# Designing an antibody Fv against a TIGR01244 family protein

The target was a TIGR01244 family protein from Rhizobiaceae.

Target sequence: MQVRDITPNFHVTGQLRPADISKAAEAGYCAVICMRPDGEGWGQPKFSEIEAAGKASNIAVHYIPVGGPAVPMEQARKLRALLNETEGPVLAFCASGQRCAGLYQMAQQFGG

Starting Fv, numbered sequentially along each chain: VH: EVQLQQSGPGLVKPSQTLSLTCAISGDSITNYLAFWNWIRQSPSRGLEWLGRTFYAIIWENDYAVSVKSRITINPDTSKNQFSLQLNSVTPEDTAVYYCARFLWIDPDYTDGHDVAVWGQGTMVTVSS VL: QAVVTQPASVSGSPGQSITISCTGTSSDDRIDDYVSWYQQHPGKAPKLIIYEVSKRPSGISYRFSGSKSGNTASLTISGLQAEDEANYYCSSGAGGVSFGGGTKVTVL

A model of the two together, with the target as the first chain:
């Protein structure tokens, strides 16, 4: 799992599997954000599987997809709101982490 | 009224690069609901998805494993078109090549008419 | 390198119903909810007839229906007509990232 720190409290990575969610919890993340829309890639875990793994590991898991029918500016507003109410490090993922970083930059427009 | 118009040579020599272009009318290449695909078809292999490009805050590319080492798909936003380059071709790359736009579908809206729009096809023969 | 499989051919008589299957290659390579079906007559580009498993684009006859159960999607053509003789392809994945090998439908 290759993680890139955008800020001390916002980290990005590529596709996670359900087994990686427990590792994120053990690493001290307060939440995981799935930013990859379901069905985008062949063999991609569904968000529901990631969410179930989060429940099993007592870590919050959120769905803020970037791509498909989701409007990017609306997703950026959701990300800002989530970050404003979260104390501690958050791990976001998409296919490579690059969309996560891009959405974070857009979210900076909304304060926080 | 979305239309895809293909252009490019129909004959390519072995070991050279196959290069095709797909021009888009009636839509923008930056439409974030769209996947911009290249697919090829031969009698022996049927329809074979080669790869796609799409815009989701950044440009993303996905390529079929079978061609990943040889393929490049590039958007050109100024011309509203996208291209295929396939390097080091062999006679096994002989096929009809299609570009296609496939949409994400909002489950609450669409009559489905333009969910999949295909170009006219380009027969490409790889031969000496 | 299809990750889904289809029968090579299916035949039926005019007026009958036929069904074409599209099955993931393993329990790990499962089809998803973005299954599409394409009809292709010789010399023509493929034509979308079903998307998202069971949705029919406007202009497509209701004789074409789609369903999915477990790891298998199905296309059913009821009231088979001579014009239905064509090749049929399934695809899985958003934006059509995997195609089956195709099924030739013959009308007897």
């Amino acid at each position: 799992m290759q993680v890139r720190d955008i800020t001390p409290n916002f980290h990005v990575t590529g596709q996670l599997r359900p087994a990686d969610i427990s590792k994120a919890a053990e690493a001290g993340y307060c939440a995981v954000i799935c930013m990859r829309p379901d069905g985008e890639g062949w063999g991609q875990p569904k968000f529901s599987e990631i969410e179930a793994a989060g429940k099993a590991s007592n870590i919050a898991v959120h769905y803020i997809p970037v791509g498909g029918p989701a409007v990017p500016m609306e997703q950026a507003r959701k990300l800002r709101a989530l970050l404003n109410e979260t104390e501690g490090p958050v791990l976001a993922f998409c296919a490579s982490g690059q969309r996560c970083a891009g959405l974070y930059q857009m979210a900076q427009q909304f304060g926080g | 009224e979305v239309q895809l118009q293909q252009s490019g040579p129909g004959l390519v020599k072995p070991s050279q690069t196959l290069s095709l272009t797909c021009a888009i009318s009636g839509d923008s290449i930056t439409n974030y609901l769209a996947f911009w695909n290249w697919i090829r078809q031969s009698p022996s292999r049927g329809l074979e998805w080669l790869g796609r490009t799409f815009y989701a805050i950044i440009w993303e590319n996905d390529y079929a494993v079978s061609v990943k080492s040889r393929i490049t798909i590039n958007p050109d936003t100024s011309k509203n078109q996208f291209s295929l380059q396939l390097n080091s071709v062999t006679p096994e790359d002989t096929a009809v090549y299609y570009c296609a736009r496939f949409l994400w579908i909002d489950p609450d809206y669409t009559d489905g008419h333009d969910v999949a729009v295909w170009g006219q096809g380009t027969m490409v023969t790889v031969s000496s | 390198q299809a990750v889904v499989t289809q029968p090579a051919s299916v035949s039926g008589s005019p007026g009958q119903s036929i069904t074409i299957s599209c099955t993931g290659t393993s329990s790990d390579d499962r089809i998803d909810d973005y299954v599409s079906w394409y009809q292709q007559h010789p010399g023509k580009a493929p034509k979308l007839i079903i998307y998202e498993v069971s949705k029919r684009p406007s202009g497509i006859s209701y004789r074409f229906s789609g369903s999915k159960s477990g790891n298998t999607a199905s296309l059913t053509i009821s009231g088979l007509q001579a014009e239905d003789e064509a090749n049929y392809y399934c695809s899985s994945g958003a934006g059509g990232v995997s195609f089956g090998g195709g099924t030739k439908v013959t009308v007897l």

Every structure and every effect on binding described here came from computation rather than experiment.

## 1. Heavy-chain E60->Y/W104->Y

Benchmarked against the starting design, the heavy-chain E60->Y/W104->Y variant ranked far lower for predicted binding. E60, in CDR-H2, had formed a salt bridge with target R99, while W104, in CDR-H3, had rested against target P37, E40, G68 and P69. The variant could not be placed reliably on the target, so its contacts were unknown. Tyrosine lacks the negative charge that paired with R99, a plausible cause, but the smaller ring at 104 could also have contributed. Both changes were discarded.

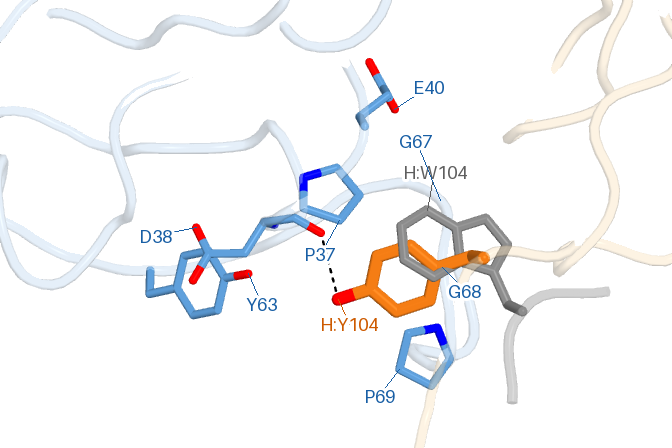
Heavy-chain W104->Y near target P37, E40, G68 and P69, with the old side chain in gray, the new one in orange and target residues in blue. These views use one predicted model apiece and draw its polar contacts as dashes; the text follows the consensus of the predictions, so the two can differ.

## 2. Heavy-chain W104->H/light-chain V97->W

Heavy-chain W104->H/light-chain V97->W was predicted to strengthen binding to the target. The smaller histidine kept the contacts with target G68 and P69 but gave up P37 and E40. In CDR-L3, where valine had made no consistent contact, W97 hydrogen-bonded to the backbone of target G39 and lay against E40, G41 and W42. Heavy-chain Y32 also reached target V71.

Tryptophan offers a broad ring and a hydrogen-bond donor, both suited to a glycine-rich loop with accessible backbone. This round could not divide the credit between the changes, and both entered the best design so far.

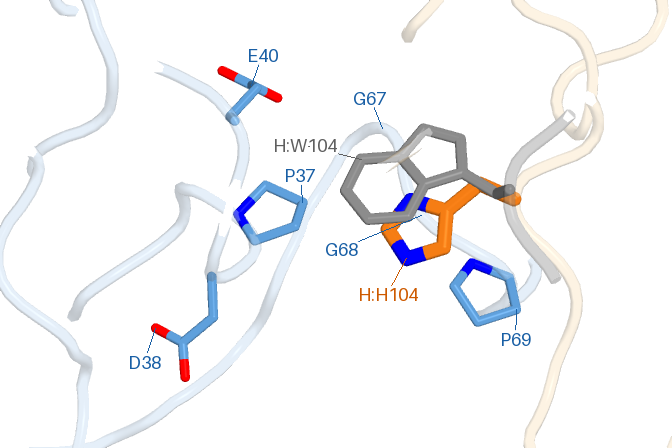
Heavy-chain W104->H beside target P37, D38, E40 and G67 to P69.

## 3. Heavy-chain E60->Y/light-chain D29->N

Once heavy-chain E60->Y/light-chain D29->N was in the sequence, expected affinity was far lower. E60 had been paired with target R99, and D29, in CDR-L1, had touched target W42. As in round 1, no trustworthy arrangement of the complex emerged. The two variants shared E60->Y, which pointed to the loss of the salt bridge, although neither tested that change alone. The pair was dropped.

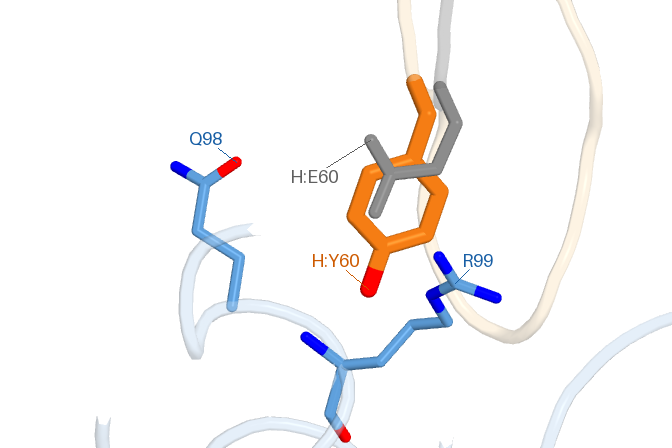
Heavy-chain E60->Y next to target Q98 and R99.

## 4. Heavy-chain R52->W

Compared with the best design so far, the heavy-chain R52->W variant ranked far lower for modelled binding. R52, in CDR-H2, had hydrogen-bonded to the backbone of target E40, whereas tryptophan only grazed that residue. Heavy-chain A56 also lost contact with target R99. New contacts, from heavy-chain F35 to target E40 and a salt bridge from light-chain D33 to target K46, did not compensate. A long, flexible donor probably reached the backbone in a way that a rigid ring could not, and its positive charge may have suited this acidic loop. R52 was retained.

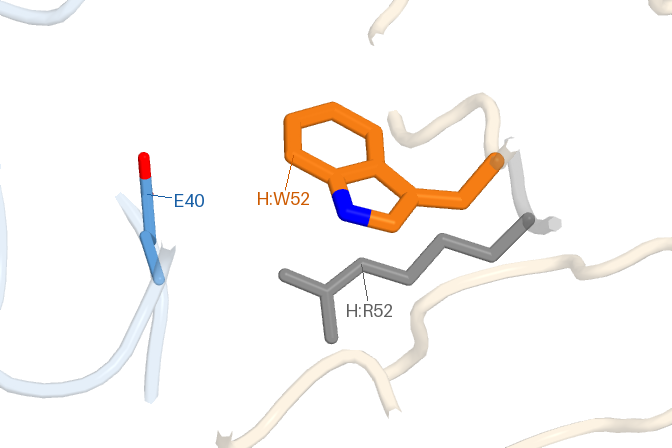
Heavy-chain R52->W beside target E40.

## 5. Heavy-chain I57->L

Heavy-chain I57->L left predicted binding to the target about unchanged. I57, in CDR-H2, had sat against a hydrophobic patch formed by target V66 and the helical residues G102, L103 and M106. Leucine kept V66 and L103 but exchanged G102 and M106 for P72. The two side chains match in size and nonpolar character, so the patch apparently tolerated a different branching pattern. With no gain, isoleucine stayed.

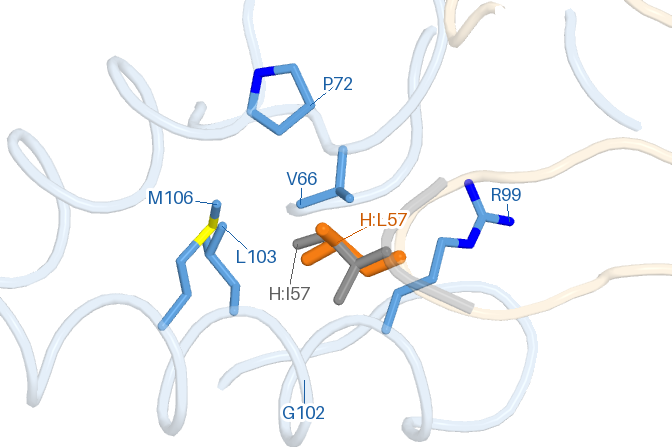
Heavy-chain I57->L among target V66, P72, G102, L103 and M106.

## 6. Heavy-chain I57->T

With heavy-chain I57->T in the sequence, computed affinity was lower. Threonine still touched target G102, L103 and M106 and added a hydrogen bond to the backbone of R99, but it no longer reached V66. Taken with the leucine result, this suggested that covering the patch with nonpolar bulk was worth more than an extra hydrogen bond from a shorter side chain. The change was not kept.

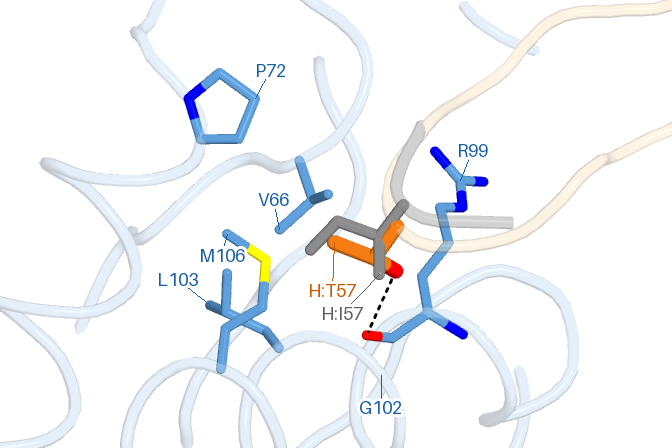
Heavy-chain I57->T with target V66, R99, G102, L103 and M106.

## 7. Heavy-chain F54->N

Set against the best design so far, the heavy-chain F54->N variant ranked lower for predicted binding. F54, in CDR-H2, had only brushed target E40 and R99, and asparagine made no lasting contact at all. Nearby, heavy-chain A56 lost its contact with target R99. Such light contacts did not fully explain the decline; the ring may also have supported the shape of its own loop. Phenylalanine remained.

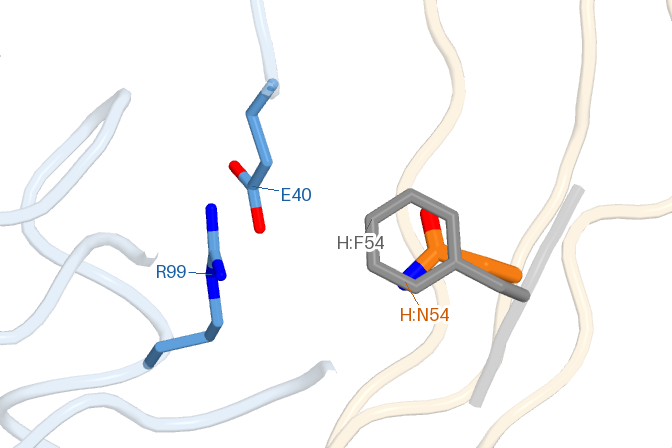
Heavy-chain F54->N near target E40 and R99.

## 8. Heavy-chain Y32->S/F35->Y

Heavy-chain Y32->S/F35->Y, both in CDR-H1, strengthened modelled binding to the target. Y32 had leaned on target V71 and P72, while the much smaller serine lay loosely beside G67, G68 and A70. F35 had made no consistent contact, and tyrosine just reached target E40.

Elsewhere, heavy-chain H104 gained a hydrogen bond to the backbone of target D38, and heavy-chain I57 picked up R99. Heavy-chain A56 lost target V66 and R99, and light-chain W97 lost its hydrogen bond to G39. The weak contacts of the new residues did not account for the gain, which may have come from a shift in how the Fv sat. Both changes were carried forward, with their separate effects unresolved.

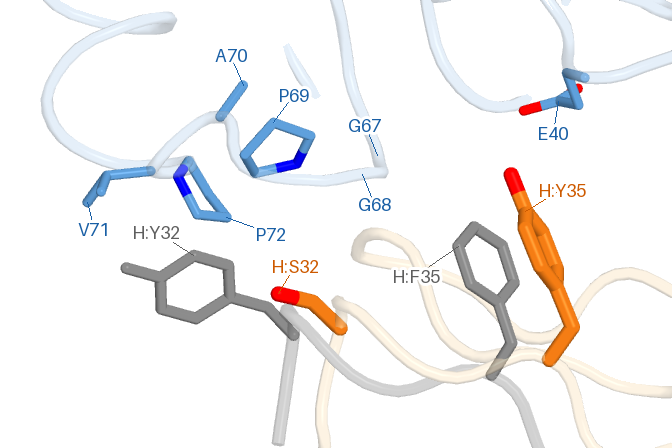
Heavy-chain Y32->S/F35->Y with target E40 and the stretch from G67 to P72.

## 9. Light-chain A94->P

Once light-chain A94->P was in place, predicted affinity was higher. A94, in CDR-L3, had made a backbone-to-backbone hydrogen bond with target G39. Proline, which has no amide hydrogen, gave up that bond and instead fitted against G39, E40 and G41. Heavy-chain S32 gained a backbone-to-backbone hydrogen bond with target G68, and heavy-chain H104 reached G39. The glycines likely let the proline ring approach closely, and the ring may also have stiffened CDR-L3. This variant became the best design so far.

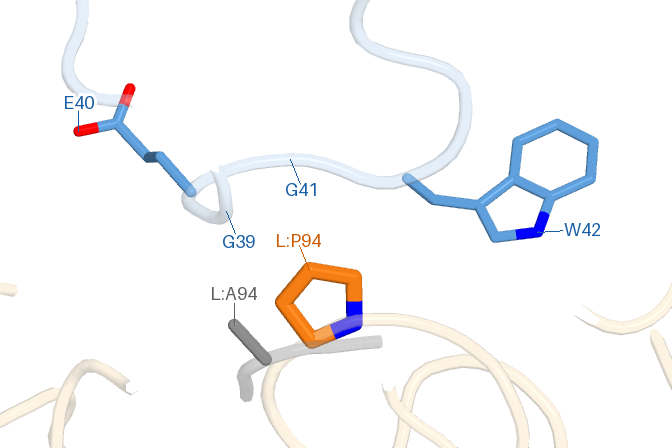
Light-chain A94->P beside target G39 to W42, with the old binder laid onto the new pose.

## 10. Light-chain W97->S

Benchmarked against the best design so far, the light-chain W97->S variant ranked lower for computed binding. W97 had packed against target W42, which serine scarcely reached. Light-chain V4 and S92 made new contacts with W42, but heavy-chain H104 and light-chain P94 both lost target G39, and heavy-chain I57 lost R99. A large aromatic side chain seemed to cover W42 and steady the surrounding interface better than a small polar one. Tryptophan was kept.

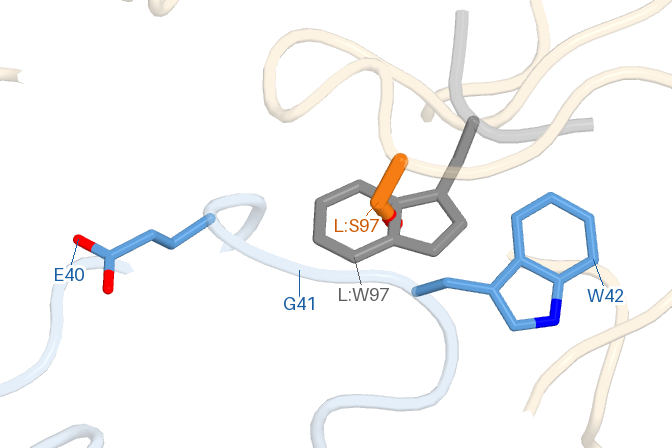
Light-chain W97->S next to target E40, G41 and W42.

## 11. Heavy-chain I57->F/light-chain P94->A

Heavy-chain I57->F/light-chain P94->A was predicted to weaken binding to the target. Phenylalanine preserved the contacts with target V66, P72, G102, L103 and M106 but lost R99, which heavy-chain A56 now touched. Alanine restored the backbone hydrogen bond with target G39 while giving up E40 and G41. Light-chain Y34 and S98 gained contacts with target D38 and W42, respectively. Because this undid the favorable change of round 9, the loss of proline could have been enough to explain the result, leaving the effect of F57 uncertain. Neither change was adopted.

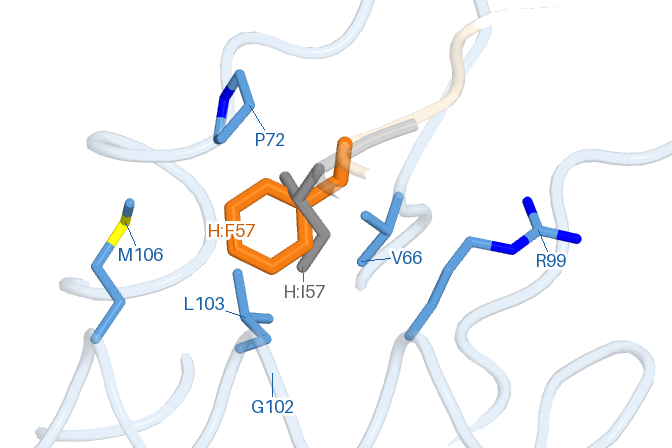
Heavy-chain I57->F among target V66, P72, R99, G102, L103 and M106.

## 12. Heavy-chain L33->K/A56->Y

With heavy-chain L33->K/A56->Y introduced, expected affinity was far lower. L33, in CDR-H1, had covered target G68 and P69, whereas lysine kept only P69. A56, in CDR-H2, had been in marginal contact with target V66, G67 and R99. Tyrosine packed against all three, plus A70 and P72, and hydrogen-bonded to the A70 backbone.

Light-chain Y34 and W97 also gained hydrogen bonds, to the backbone of target D38 and E40, respectively. However, heavy-chain S32 lost its hydrogen bonds to G68, and heavy-chain F54 lost E40. The bulky tyrosine may have displaced CDR-H1, or the charged lysine may have been a poor partner for the glycine-proline surface. Despite the added contacts, both changes were discarded.

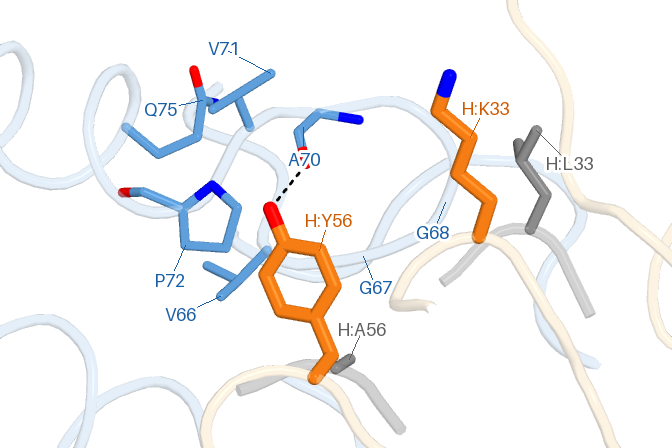
Heavy-chain L33->K/A56->Y with target V66 to G68 and A70 to P72.

## 13. Heavy-chain H104->W

Relative to the best design so far, the heavy-chain H104->W variant ranked far lower for predicted binding. Histidine had touched target P37, G39 and G68 and hydrogen-bonded to the D38 backbone. Tryptophan returned to its original partners, P37, E40, G68 and P69, without that bond. Heavy-chain S32 again lost its hydrogen bonds to G68, and heavy-chain F54 lost E40. This single reversal suggested that a compact polar ring fitted between the two target loops, while the larger ring disturbed neighboring contacts. Histidine stayed.

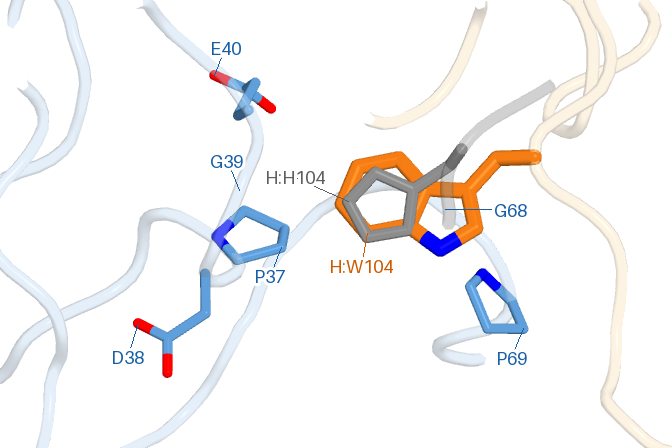
Heavy-chain H104->W between target P37 to E40 and G68 to P69.

## 14. Heavy-chain H104->P/light-chain G93->P

Heavy-chain H104->P/light-chain G93->P greatly weakened modelled binding to the target. H104 had spanned the two target loops, and G93, in CDR-L3, had lightly touched target W42. The resulting complex was too uncertain for contacts to be assigned. Proline could not supply histidine's side-chain hydrogen bond, and a second proline directly before light-chain P94 may have distorted CDR-L3. Either could have been responsible, and neither change was kept.

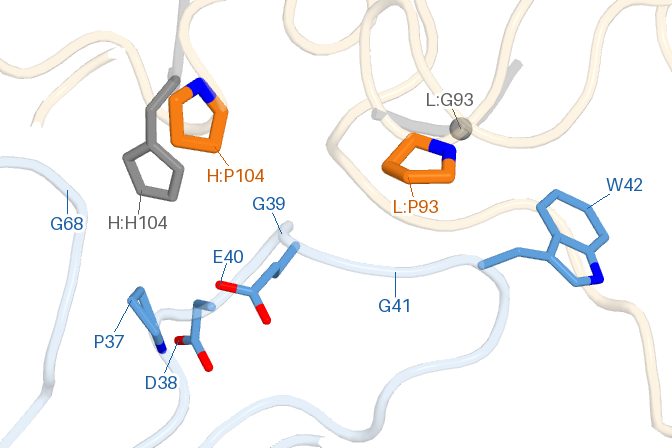
Heavy-chain H104->P/light-chain G93->P with target P37 to W42 and G68.

## The final design and what the target favored

The best design overall came from round 9 and carried heavy-chain Y32->S/F35->Y/W104->H and light-chain A94->P/V97->W. It ranked far above the starting design for predicted binding, and its interface was modelled with confidence.

Final sequence: VH: EVQLQQSGPGLVKPSQTLSLTCAISGDSITNSLAYWNWIRQSPSRGLEWLGRTFYAIIWENDYAVSVKSRITINPDTSKNQFSLQLNSVTPEDTAVYYCARFLHIDPDYTDGHDVAVWGQGTMVTVSS VL: QAVVTQPASVSGSPGQSITISCTGTSSDDRIDDYVSWYQQHPGKAPKLIIYEVSKRPSGISYRFSGSKSGNTASLTISGLQAEDEANYYCSSGPGGWSFGGGTKVTVL

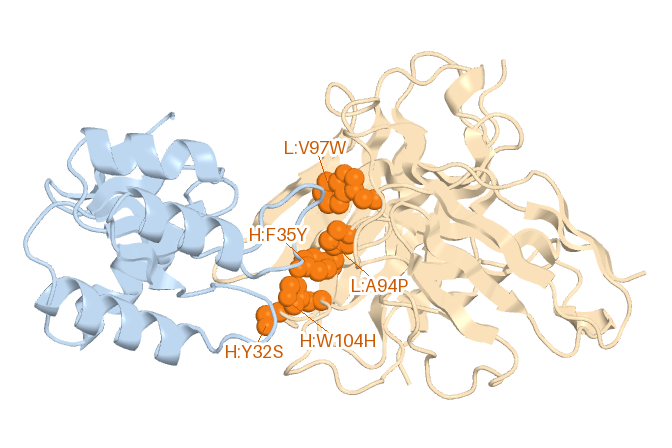
The whole final complex, with the target in pale blue, the binder in pale orange and the side chains that differ from the start as orange spheres.

Along the target loop from P37 to W42, the predictions favored backbone hydrogen bonds and closely fitting rings. Single changes supported arginine at heavy-chain 52 for the E40 backbone, histidine at heavy-chain 104 for the D38 backbone, proline at light-chain 94 against G39 to G41, and tryptophan at light-chain 97 against W42. Heavy-chain F54, beside E40, was also worth keeping. Heavy-chain Y35 touched E40, light-chain Y34 bonded to G39 and light-chain D33 paired with K46, though none was tested alone.

On the target's helical surface, the predictions favored isoleucine or leucine at heavy-chain 57 for the patch around V66 and L103, and probably an acidic residue at heavy-chain 60 for R99. At target G68 and P69, the preferred design used a small serine at heavy-chain 32 for backbone hydrogen bonds and a nonpolar leucine at 33.

The predictions argued against tryptophan at heavy-chain 52 or 104, and against small polar residues at heavy-chain 54 or 57 or light-chain 97. Heavy-chain Y60, K33, Y56 and P104 and light-chain P93 were suspect, but only as members of paired changes. Across the rounds, extra contacts were a poor guide to predicted binding when they came at the expense of existing backbone hydrogen bonds or nonpolar packing.